The target was a ketosteroid isomerase-like protein.

Target sequence: MTIRTERHDDSTDPAPLGEDPALLIDAAVELFNARDTAGLGLLYHPEAVMVPAPGMPMTGEQRIGALAHLISLGLRMRAEVRQVYRGGDTALLLVEWSLRGDGPGGEPMDMSGTATDVARRGPDGRWRYAVDNPFGTDSPPAP

Starting nanobody, numbered sequentially rather than by an antibody scheme: DVQLVESGGGLVQPGGSLRLSCAASESLSSSFGIAWYRQGPGEQRELVAVIFPRDYPFYADSVKGRFTISRDNAKNMVYLLMSNLRPEDTAVYYCNRPGKGPWGQGTQVTVSS

Predicted structure:
């Protein structure tokens, strides 16, 4: 039996320590469904890019605002990591996700997609988003 | 399947205004987002604006401050109000749900001096 010695673990930082980048997705779903905007924000590197619509990359304040807005809609997220391709401290995650619930006016919403996310393990040993790309390879088609 | 039909394009002088309309065949109230894209001559389609639930808009840098996207769920409509138009805004404009087609025929906007 191998005993693992945990490195310094800040229990207020939800970004997962260790060798499994897919845990980032589990943390994101948990924090999203708890409506924990501050915790979800900690799952992103400061320079991270989020692409909430093909062709519209967001960083910084725009990303933070867009995440807060998405949580405010009151939807429930499900996600399943389909594939993980890890190269050192960088991982590509292919993630099937859905958002479901009653929208702002009480209308039913049921949305889904396949994300192509990039996680990066930082110097603190924690995996965070470098790229959050929920629509994956979808793009405006060429004519 | 939601079909989206663009209208409201035309010929306008630089500095002018147009309002484009995007009519949906079904309710938009359950749609996550509706976007306007444009394609200039010989260019790839580029995103112009998107509106998310609770009327939360985002704009491409090239149109910020000049274009306003809005939605009327009761009428199943999304609008793009274009102000202070420039020749480089000349394009076919398309509305779509982000991530998937099919694309409509679009509506031509021509800004000519």
């Amino acid at each position: 039996m191998t005993i693992r010695t945990e490195r310094h673990d800040d229990s207020t930082d939800p970004a997962p320590l260790g060798e499994d980048p897919a845990l980032l997705i589990d943390a994101a779903v948990e924090l999203f469904n708890a409506r924990d905007t501050a915790g979800l924000g900690l799952l992103y590197h400061p320079e991270a890019v989020m692409v909430p619509a093909p062709g519209m990359p967001m960083t910084g304040e725009q990303r933070i605002g867009a995440l807060a807005h998405l949580i405010s809609l009151g939807l429930r997220m499900r996600a399943e990591v389909r594939q993980v391709y890890r190269g050192g401290d960088t991982a590509l995650l292919l993630v099937e996700w859905s958002l479901r619930g009653d929208g702002p006016g009480g209308e039913p919403m049921d949305m889904s997609g396949t994300a192509t996310d990039v996680a990066r393990r930082g110097p603190d040993g924690r995996w965070r988003y470098a790229v959050d790309n929920p629509f994956g390879t979808d793009s405006p088609p060429a004519p | 399947d939601v079909q989206l039909v663009e209208s409201g394009g035309g010929l306008v002088q630089p500095g002018g205004s147009l309002r484009l309309s995007c009519a949906a065949s079904e309710s938009l109230s359950s749609s996550f987002g509706i976007a306007w894209y444009r394609q200039g001559p010989g260019e790839q389609r580029e995103l112009v604006a998107v509106i998310f639930p609770r009327d939360y808009p985002f704009y491409a840098d090239s149109v910020k401050g000049r274009f306003t996207i809005s939605r009327d769920n009761a009428k199943n409509m999304v609008y793009l109000l274009m102000s202070n138009l420039r020749p480089e805004d000349t394009a076919v404009y398309y509305c779509n749900r982000p991530g998937k087609g099919p694309w409509g025929q679009g509506t031509q906007v021509t800004v000519s001096s």

All structures and binding outcomes described here were computed, not measured.

With the first substitutions, S29F and F32Y in CDR1, the binder was predicted to bind less avidly. S29 had rested against target E107, whereas F29 found no steady partner. Y32 kept target M111 but exchanged the nonpolar L70 for D110, possibly a poorer setting for an aromatic ring. The starting design remained the current lead.

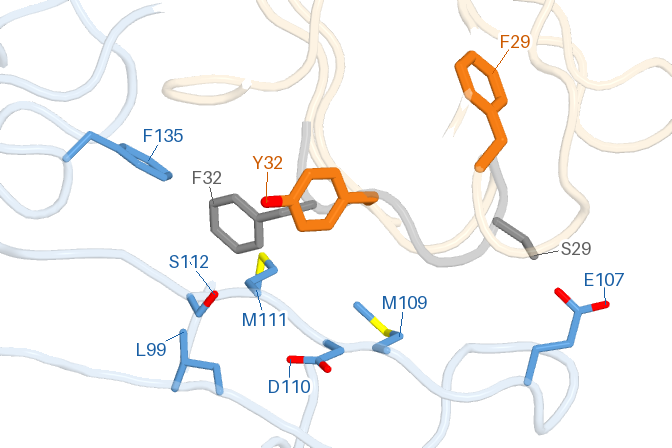
S29F and F32Y near target E107, D110 and M111, with old side chains gray, new ones orange and target residues blue. Here and below, any dashes link polar atoms that lie close in one sampled model; some don't hold up in repeat predictions, and the text doesn't count them.

When S29Y was paired with F52Q in CDR2, predicted binding suffered severely. F52 had lain against target P52, a nonpolar contact that glutamine might support poorly. The variant could not be placed reliably on the target, however, so neither substitution could be singled out.

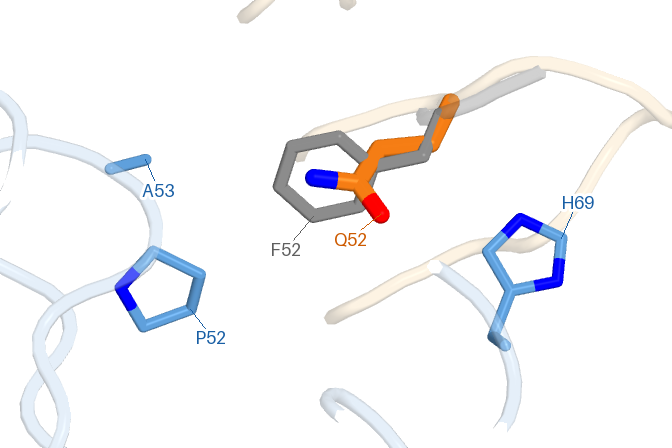
F52Q near target P52, A53 and H69.

Given R54E and F58A in CDR2, the variant was expected to surpass the current lead. E54 kept target P104 but left L73, while A58 kept target M56 and released M58 and A66. Binder Y56 then reached A66 and hydrogen-bonded to its backbone, suggesting that removing the neighboring ring let it settle against the target helix. Both substitutions were carried forward.

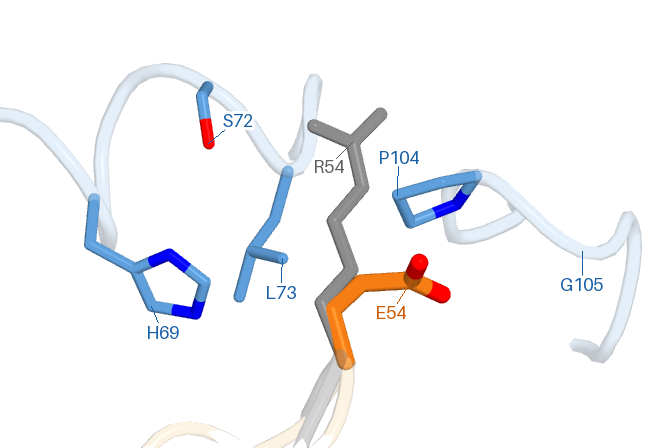
R54E near target H69, L73 and P104.

The next set, S30R and G33F in CDR1, outperformed the new lead in predicted binding and was also kept. R30 only grazed target P108. F33 met target A53, P54 and F135 where glycine had made no steady contact, and binder P98 gave up A53. Filling this nonpolar patch was the likelier source of the gain, although neither substitution was tried alone.

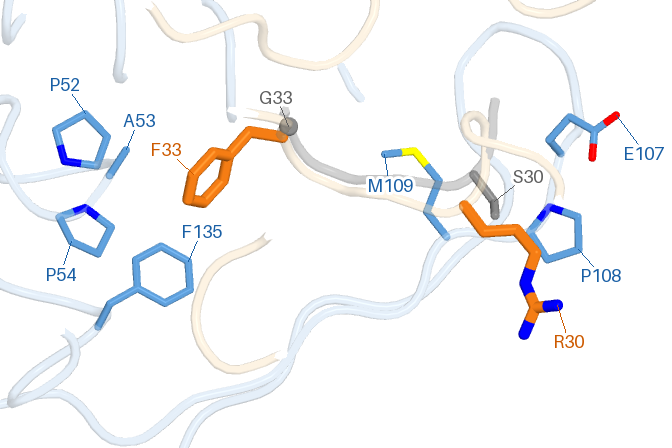
G33F and S30R near target A53, P54, P108 and F135.

With F52V and Y56E, the binder was predicted to bind far less avidly, and no reliable bound arrangement emerged. F52 had covered target P52 and A53, while Y56 had hydrogen-bonded to the backbone of target G65 and A66. Losing both rings probably stripped CDR2 of much of its fit.

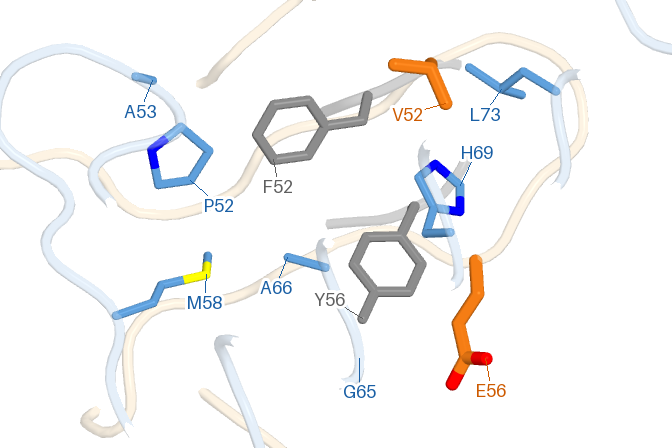
F52V and Y56E near target P52, G65, A66 and H69.

On reverting two positions through F33G and A58F, modelled binding suffered. G33 lost the patch around target F135. F58 spread across target M56, M58, Q62 and A66, but binder Y56 lost its hydrogen bond to A66, consistent with competition between the two rings. The current lead kept F33 and A58.

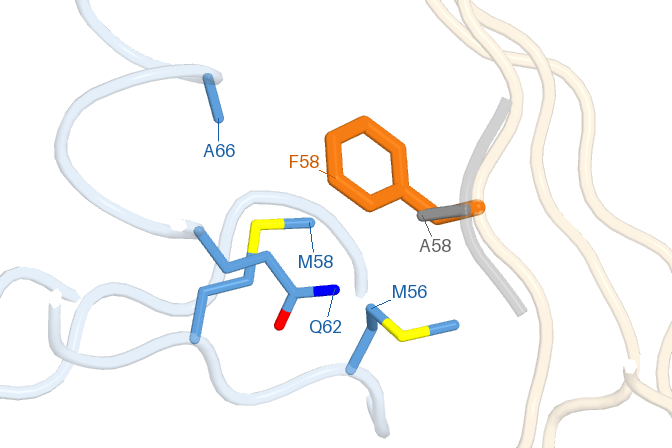
A58F near target M56, M58, Q62 and A66.

Given Y56H and the CDR3 substitution G99Y, the variant was expected to fall far short of the current lead. H56 still touched target H69 but made neither backbone hydrogen bond, and Y99 gained a contact with target D138. The shorter reach of histidine, new bulk in CDR3, or both may have been responsible.

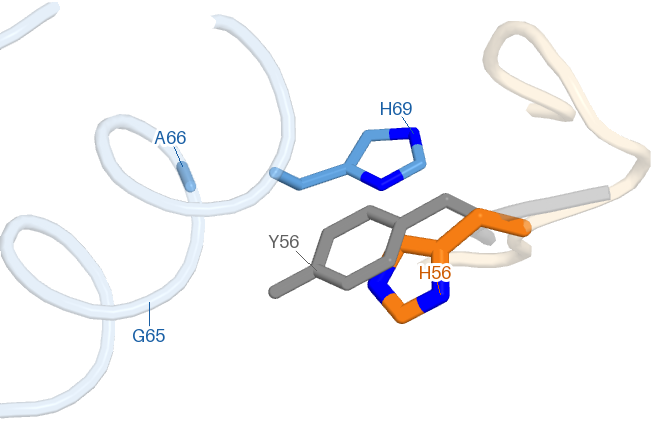
Y56H near target G65, A66 and H69.

The pair A58V and G99R roughly matched the current lead in predicted binding and was not adopted. V58 added target M58. R99 formed a salt bridge with target D138, hydrogen-bonded to the S112 backbone and touched P54 and F135. Meanwhile, binder F33 and Y37 lost their hold on target P54, so the gains were perhaps offset.

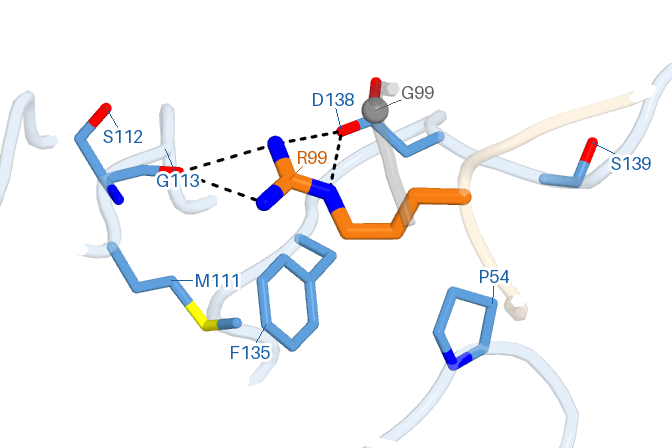
G99R near target P54, S112, F135 and D138.

With S29Y and Y59R, the binder was expected to hold the target much more weakly. Y29 stayed against target E107 but lacked the hydrogen bond that serine made in the current lead. Binder position 59, in CDR2, only brushed target M56 either way. These modest differences did not fully explain so large a decline.

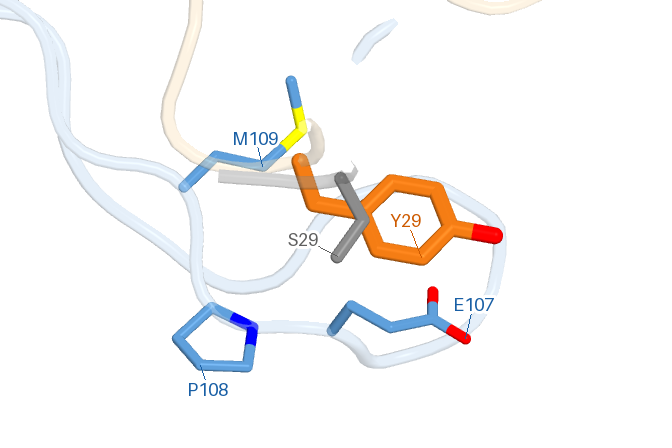
S29Y near target E107, P108 and M109.

As for F52I and Y56W, computed binding suffered badly. I52 left target P52 and A53 for H69. W56 lay along target G65, A66 and H69 without tyrosine's hydrogen bonds, and binder F33 slipped off target A53 and P54. Hydrophobic bulk alone apparently could not replace the shapes of the original pair.

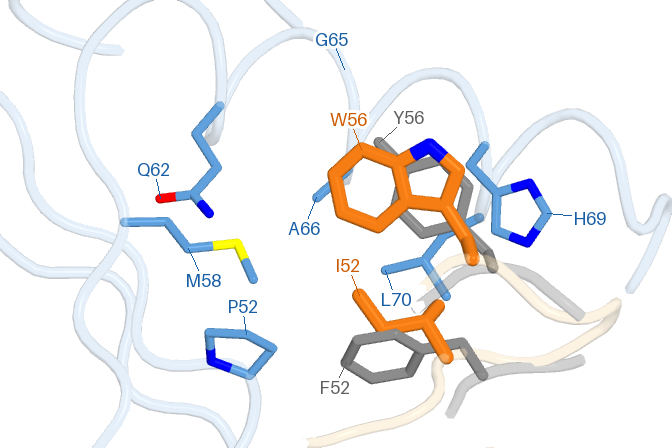
F52I and Y56W near target P52, G65, A66 and H69.

Given Y56N and Y59W, the variant was expected to about equal the current lead, which was retained. N56 kept only target H69, and W59 scarcely reached target M56. Elsewhere, binder F32 gained target F135 and binder F52 gained target M58, perhaps in compensation. The hydrogen bonds of Y56 thus appeared dispensable in at least one setting.

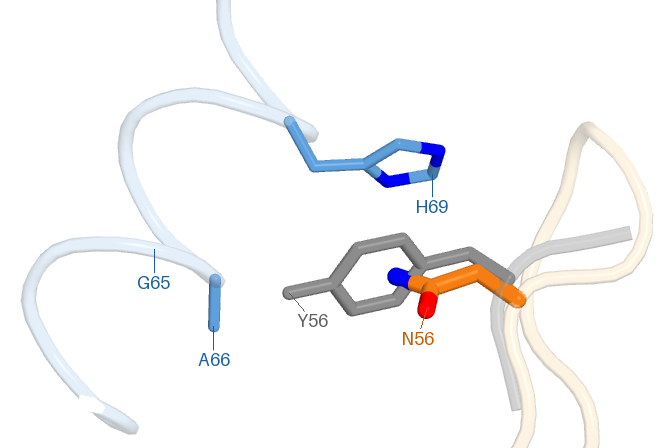
Y56N near target G65, A66 and H69.

Tried again, now on the current lead, S29F and F32Y outperformed it in predicted binding and were carried forward. Neither new ring made steady contact: position 29 gave up target E107, and position 32 gave up target L70, L99, M109 and M111. Instead the binder shifted, bringing its R30 and S31 against target M109 and letting S31 hydrogen-bond to the backbone of target D110. The pair had been unfavorable in the first step, so its benefit presumably depended on the substitutions acquired since.

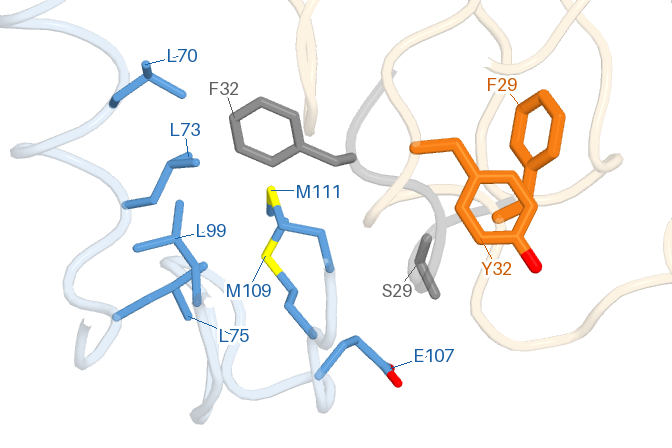
S29F and F32Y near target L70, E107, M109 and M111.

With Y59H and G99N, the binder was predicted to bind far less avidly. H59 remained at the fringe of target M56. N99 touched target F135 but lost the hydrogen bond from glycine's backbone to target D138. The binder shifted, and its R30 and S31 left target M109, suggesting that a change in CDR3 could unsettle CDR1.

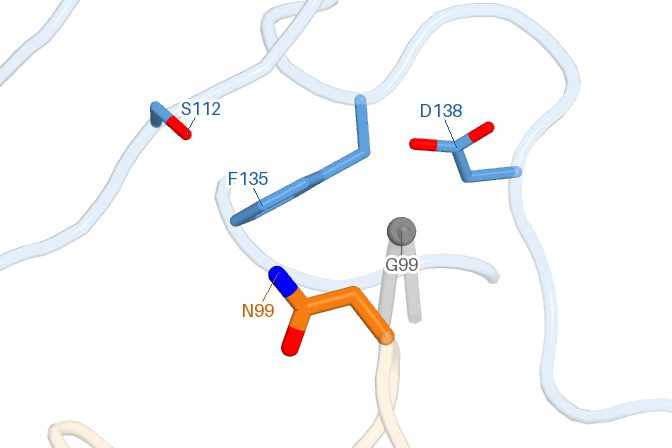
G99N near target S112, F135 and D138.

In the case of P98Y and K100R in CDR3, modelled binding again suffered severely. Y98 added target P54 to proline's contacts with A53 and F135, and R100 formed a salt bridge with target D138. However, binder Y37 lost its hydrogen bond to target P54, and binder F33 lost target P52. The larger ring may have crowded an already occupied patch.

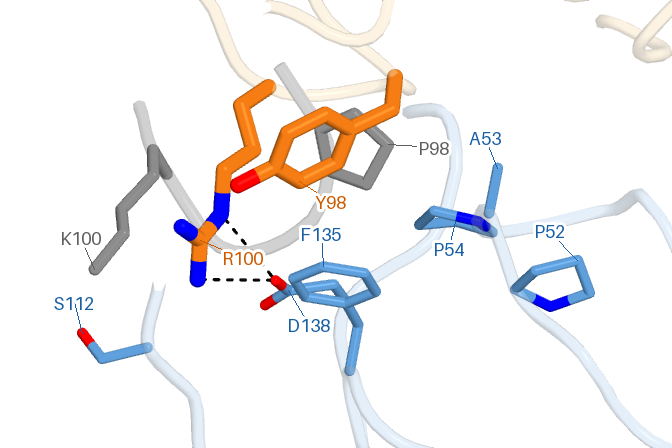
P98Y and K100R near target A53, P54, F135 and D138.

Given F33G and A58F once more, the variant was expected to fall far short of the current lead. Removing the ring at position 33 forfeited target P52, M111 and F135, and binder R30 and S31 lost contacts along the target strand from E107 to D110. F58 regained target M58, Q62 and A66, evidently too little to compensate.

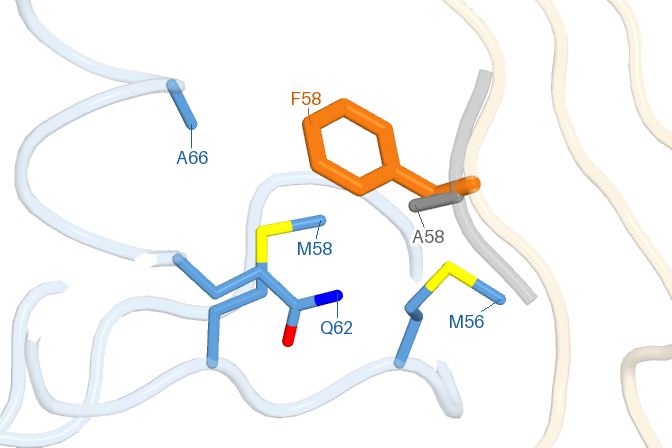
A58F beside target M56, M58, Q62 and A66.

The set Y56R and R97K greatly underperformed the current lead in predicted binding. R56 kept target H69 but lost both packing and hydrogen bonds at G65 and A66. In CDR3, K97 lost arginine's faint contact with target D110, and binder S31 lost its hydrogen bond there. Loosening at both the helix and the strand plausibly accounted for the decline.

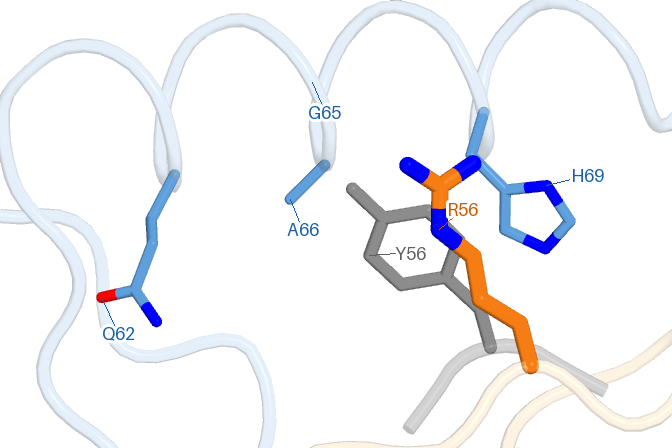
Y56R near target G65, A66 and H69.

The best design overall came from the twelfth step. It carried S29F, S30R, F32Y, G33F, R54E and F58A, and was predicted to bind far better than the starting nanobody, with a confidently modelled interface.

Final sequence: DVQLVESGGGLVQPGGSLRLSCAASESLFRSYFIAWYRQGPGEQRELVAVIFPEDYPAYADSVKGRFTISRDNAKNMVYLLMSNLRPEDTAVYYCNRPGKGPWGQGTQVTVSS

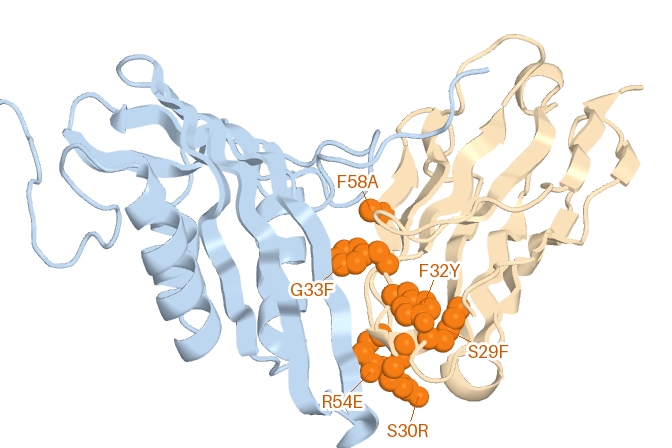
The final complex, with the target pale blue, the binder pale orange and side chains that differ from the start as orange spheres.

The predictions favored a binder that covered the target's nonpolar patches with well-placed rings: F33 against target P52, M111 and F135, and F52 against target M50, P52, M58 and the helix from A66 to L70. Tyrosine suited binder position 56, lying along that helix and hydrogen-bonding to its backbone, although asparagine was tolerated alongside Y59W. A small side chain at position 58 appeared to leave the tyrosine room.

Backbone hydrogen bonds supported this core, linking binder S31, Y37, P53 and G99 to target D110, P54, H69 and D138, respectively. Binder framework residues L47 and W103 added nonpolar contact around target M56 and P140. F29 and Y32 seemed to help indirectly, as a pair and only after other substitutions were in place.

The predictions disfavored every variant that removed binder F33 or F52, placed tyrosine at position 29 or enlarged P98, and none that replaced G99 brought a gain. Because substitutions came in pairs, these individual assignments remained inferences. Extra contacts, even salt bridges to target D138, offered no predicted advantage when established contacts around target P54 were lost with them.